Side-chain swaps in a minibinder against a phosphoribosyltransferase domain protein

The starting design was a helical minibinder of 84 residues, modelled against a phosphoribosyltransferase domain-containing protein from the Terrabacteria group (the sequence may be one domain of it). All structures and effects here were computed, and nothing was measured.

Target sequence: MSRIDPRIVADLKRENLLIDGHWSFLHGGHSAGLVDRDHLLSDPVAASHMAYALAKAFFVDHIETVATPSIWGAGLALLVGGFLDPKAKIAYATPSGLGPTLAAQIEDLVRGKRLLLVDNIIRSGETMTGFNELVEGLGGEVIGIATLWNLAEPEIAGHPVFGLLNTDYEVYRDGTCPMCLAGSTAEMAPY

Starting design: SEEEALAELAQYGQDNLKKLRDGELTLEDTKEFAKKAYRMAVAIGTMKAYPIFPKIFADAGSIVKEKMGQDAPDEFRQAIIAAN

The binder sat on the target mainly through helices 3 and 4. Helix 3 lay across target F59 and the stretch from target G82 to P86, and also reached target Y52 and H62. Helix 4 met target K56, A57, V60, D61 and F162. From helix 2, binder Y38 rested on target Y52 and K56.

I81R, in helix 4, ranked lower than the starting design. The isoleucine had packed against target A57 and F162, with a hydrogen bond from its backbone to target K56. The mutant had no reliable pose, perhaps because a long, charged side chain fits poorly on this nonpolar patch. I81 stayed.

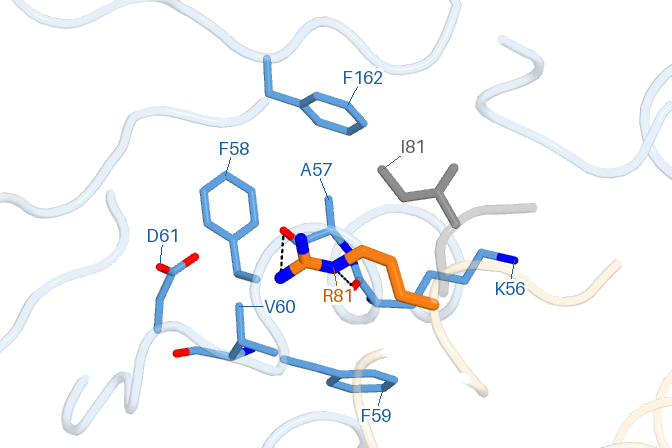
I81R near target K56, A57 and F162, with the old side chain gray, the new one orange and target residues blue. These views use one predicted model apiece and draw its polar contacts as dashes; the discussion ignores those that don't recur across predictions.

Predicted binding was reduced by R77F, also in helix 4. The arginine had formed a salt bridge with target D61, hydrogen-bonded to the backbone of target A57 and leaned on target V60. Phenylalanine can make neither polar interaction, which may be why the mutant could not be placed with confidence. The starting design remained the current lead.

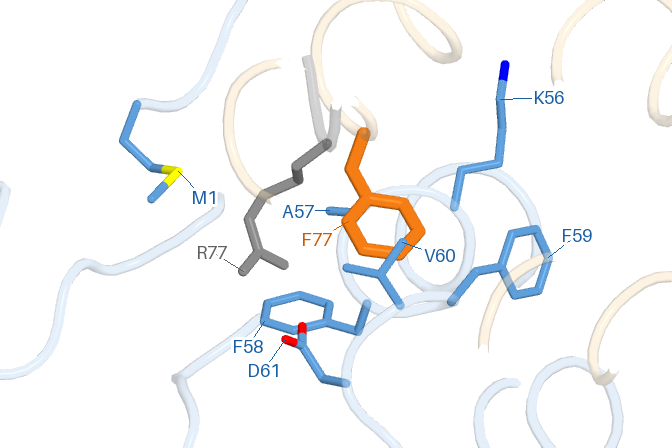
R77F laid onto the earlier design's pose, with target A57, V60 and D61.

Y38H, in helix 2, ranked higher and became the current lead. Where tyrosine had lain against target Y52 and K56, histidine kept only the Y52 contact and added a hydrogen bond to that residue. The smaller ring probably put a nitrogen within reach of the target's hydroxyl while still offering a flat face for packing.

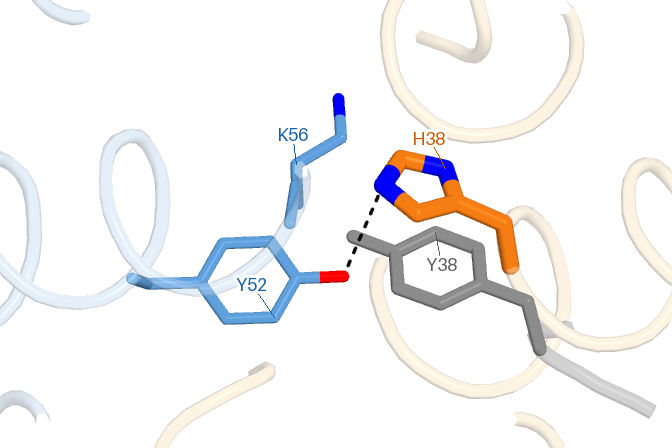
Y38H beside target Y52 and K56.

F57V, in helix 3, was computed to be favorable and was carried forward. Both side chains touched target F59. Elsewhere, binder F53 lost contact with target Y52, and binder P54 with target F83, while binder Y50 gained packing against target D85. The smaller residue may have let the helix resettle, though these contacts do not clearly explain the gain.

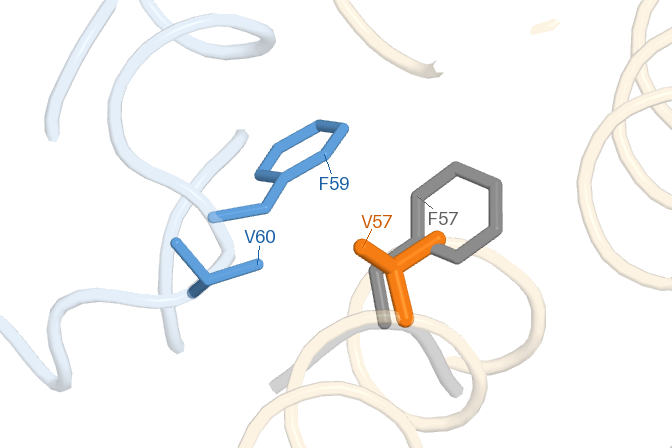
F57V with target F59 and V60.

With P51N, in helix 3, predicted binding was improved, and the swap was kept. Proline had rested on target P86, whereas asparagine only grazed target G82. Binder Y50 gave up its packing and hydrogen bond at target G82 and met target Y52, which binder T46 no longer touched. Since the new side chain did little directly, the benefit may have come from this rearrangement.

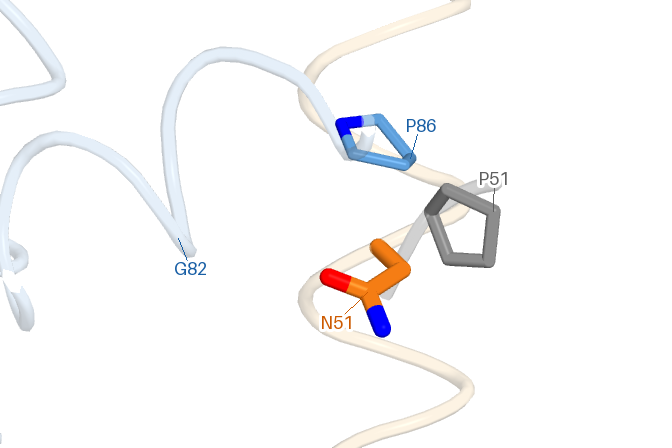
P51N near target G82 and P86.

A58T, further along helix 3, ranked far lower than the current lead and was dropped. Alanine had only brushed target F59 and H62. Threonine made a hydrogen bond to the backbone of target F59, so the contacts alone do not account for the loss. Its extra bulk may have crowded the helix against the target loop.

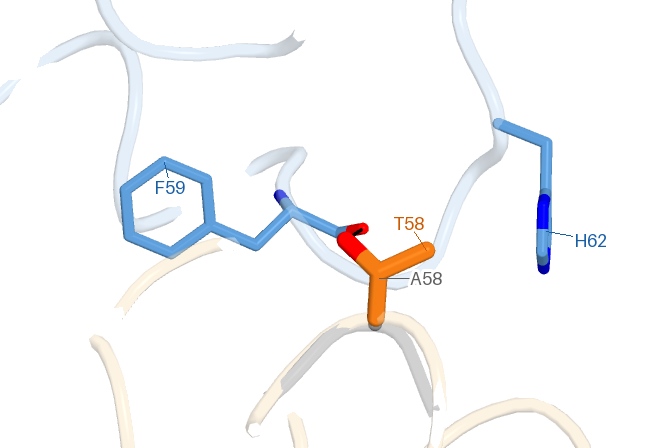
A58T with target F59 and H62.

H38Q was predicted to weaken binding greatly. Histidine had both packed against and hydrogen-bonded to target Y52, and the mutant gave no dependable pose. Glutamine can also form hydrogen bonds, and the original tyrosine also had a ring, so histidine's particular mix of compact shape and polarity seemed to matter. H38 was retained.

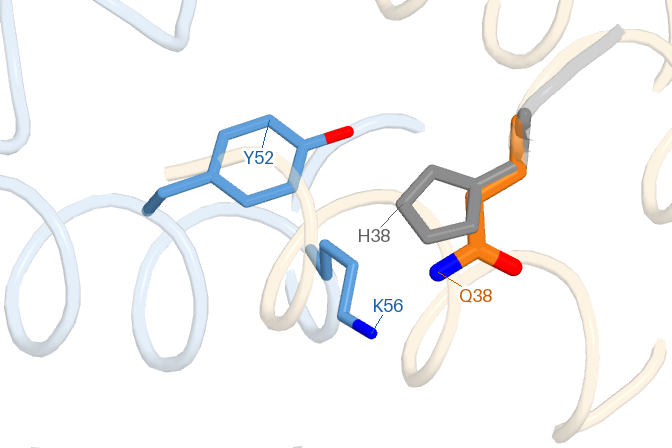
H38Q laid onto the earlier design's pose, beside target Y52 and K56.

R77K was computed to be strongly unfavorable and was set aside. Although the positive charge remained, the binder's placement became uncertain. Arginine's broad guanidinium group can engage target D61 and the backbone of target A57 together, which lysine's amine would struggle to do. Taken with R77F, this suggested that the site depends on arginine's geometry.

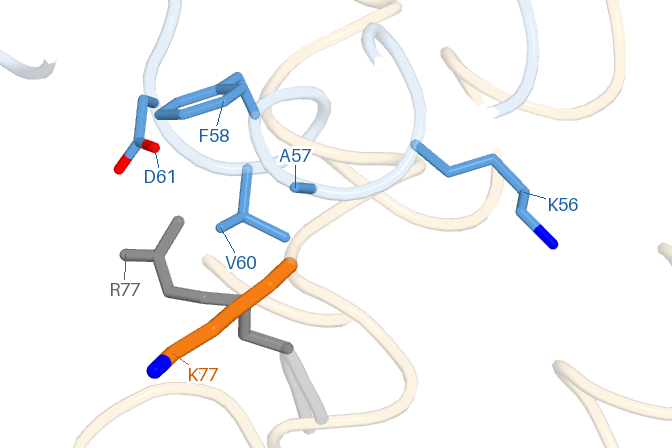
R77K overlaid on the earlier design's pose, with target A57, V60 and D61.

The I81L mutant ranked lower, leaving the current lead as it was. Leucine preserved the contacts with target A57 and F162 and the backbone hydrogen bond to target K56. However, it lost isoleucine's contact with target R3 and packed against target K56, while binder I80 ceased to do so. The different branching may have disturbed how these neighbors shared the surface.

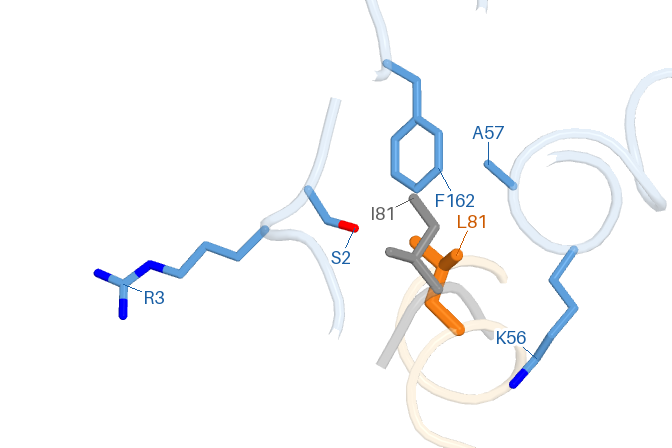
I81L among target R3, K56, A57 and F162.

Predicted binding was sharply reduced by A58N, which was not kept. In place of alanine's light touch, asparagine hydrogen-bonded to target H62 and the backbone of target F59, and packed against that histidine. Binder R77 also reached target M1, and binder N84 gained a hydrogen bond to target R7. As with threonine, added contacts came with a worse result, suggesting that position 58 has little room.

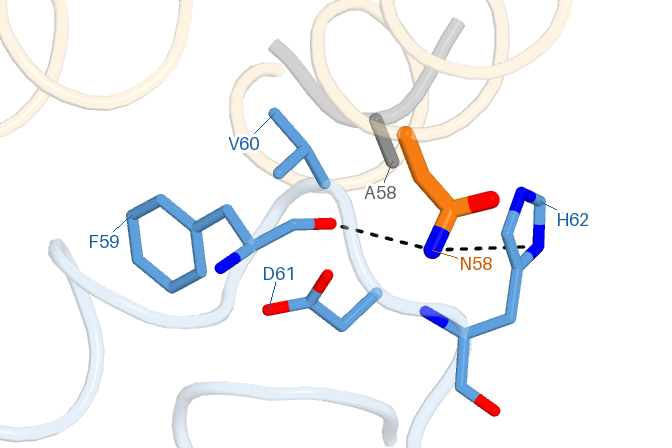
A58N alongside target F59, V60, D61 and H62.

S62D, in helix 3, was predicted to strengthen binding and joined the current lead. Aspartate kept serine's hydrogen bond to target H62 and added packing against it, while binder R77 lost contact with target V60. A carboxylate is a good acceptor for a histidine NH, which plausibly made it the better partner.

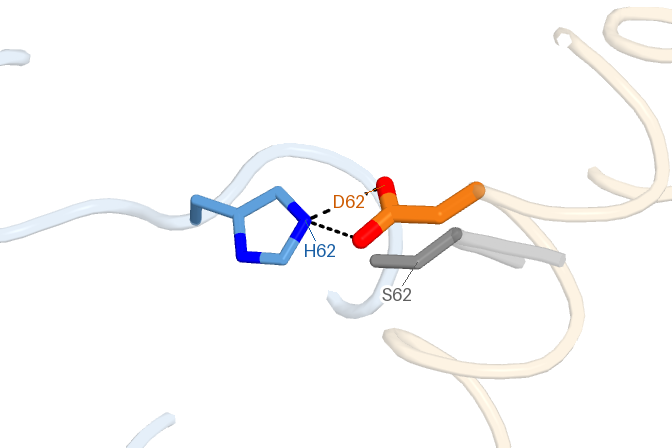
S62D next to target H62.

N84S, at the binder's C terminus, left predicted binding essentially unchanged, so N84 stayed. Asparagine had been touching target D5, and serine found no consistent partner. That terminal contact apparently contributed little.

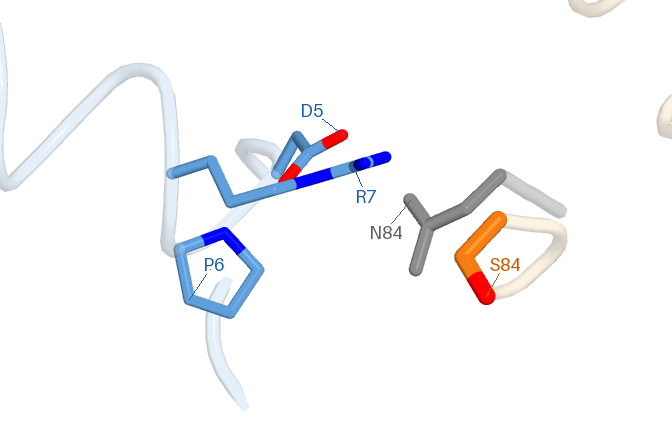
N84S near target D5, P6 and R7.

P54A, in helix 3, ranked higher and was adopted. Alanine sat against target F59 just as proline had, but binder N51 now hydrogen-bonded to the backbone of target G82 and F83. Proline lacks the amide hydrogen that a regular helix uses, so replacing it may have relaxed the helix and brought N51 into position.

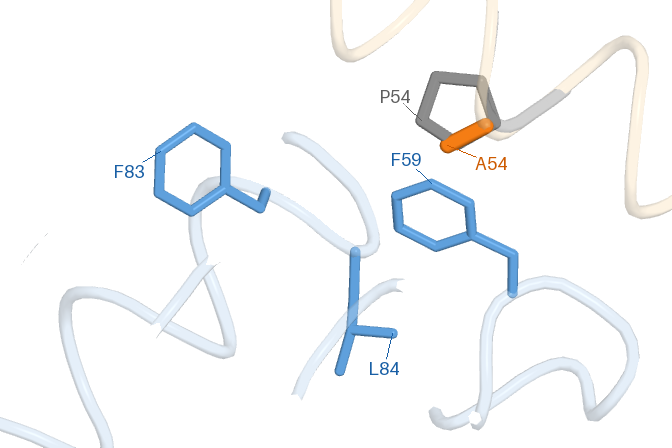
P54A with target F59, F83 and L84.

For I80S, in helix 4, predicted binding was greatly reduced, and the swap was discarded. Isoleucine had lain against target K56, and no convincing pose emerged with serine. A small polar residue probably could not cover the hydrocarbon part of the lysine, and may also have supported the helix less well.

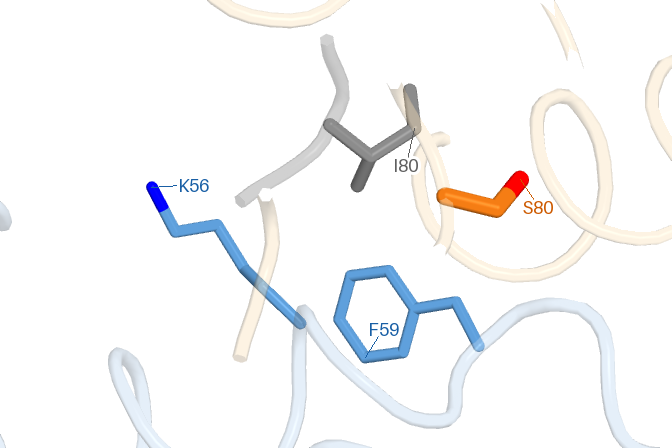
I80S laid onto the earlier design's pose, near target K56 and F59.

V57M ranked about level with the current lead, and valine was retained. Methionine contacted target F59, as valine and phenylalanine had. The position seemed to accept either a branched or a flexible nonpolar chain, with the aromatic ring the less suitable option.

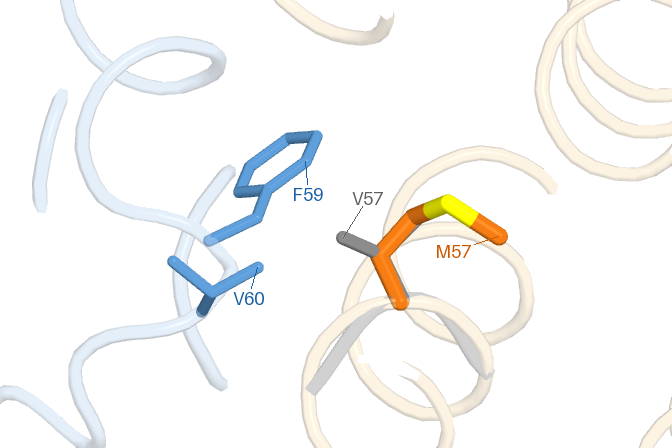
V57M beside target F59 and V60.

N51I was computed to be unfavorable, so N51 stayed. Isoleucine maintained the contact with target P86 but lost the hydrogen bonds to the backbone of target G82 and F83. Those backbone groups likely need a polar partner, which a hydrocarbon side chain cannot supply.

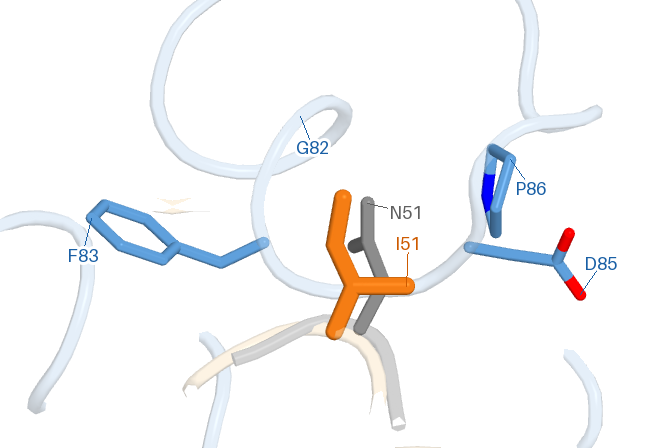
N51I with target G82, F83 and P86.

The best design overall was Y38H+P51N+P54A+F57V+S62D. It ranked far higher than the starting design, and its interface was predicted with confidence.

Final sequence: SEEEALAELAQYGQDNLKKLRDGELTLEDTKEFAKKAHRMAVAIGTMKAYNIFAKIVADAGDIVKEKMGQDAPDEFRQAIIAAN

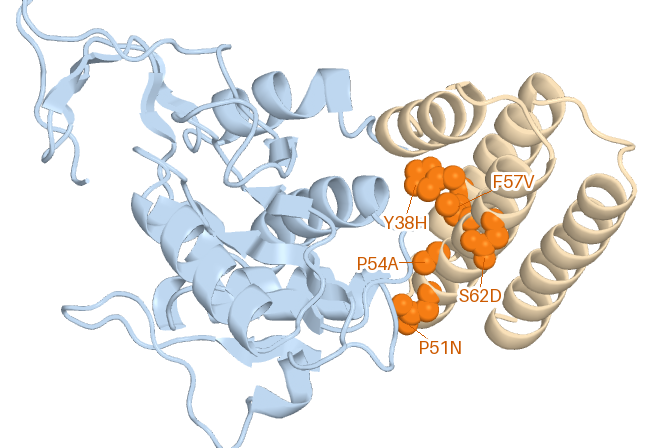
The whole final complex, with the target pale blue, the binder pale orange and the side chains that differ from the start as orange spheres.

Against this target, the predictions favor a binder anchored through helix 4. That means arginine at 77 for target D61 and the backbone of target A57, isoleucine at 80 against target K56, and isoleucine at 81 on target A57 and F162. Around this anchor they favor closely matched polar groups: histidine at 38 for target Y52, asparagine at 51 for the backbone of target G82 and F83, and aspartate at 62 for target H62. Target F59 is best met by modest nonpolar side chains, with alanine at 54 and valine or methionine at 57. Binder M47, Y50, F53 and F76 also pack in the modelled interface, but were never varied.

The predictions disfavor proline at 51 or 54, phenylalanine at 57, and enlarging A58 to threonine or asparagine, even though both add hydrogen bonds. They also count against nonpolar replacements for N51 or R77 and polar ones for I80 or I81. Even conservative swaps at 38, 77 and 81 reduced predicted binding, so side-chain shape appears to matter there along with charge and polarity.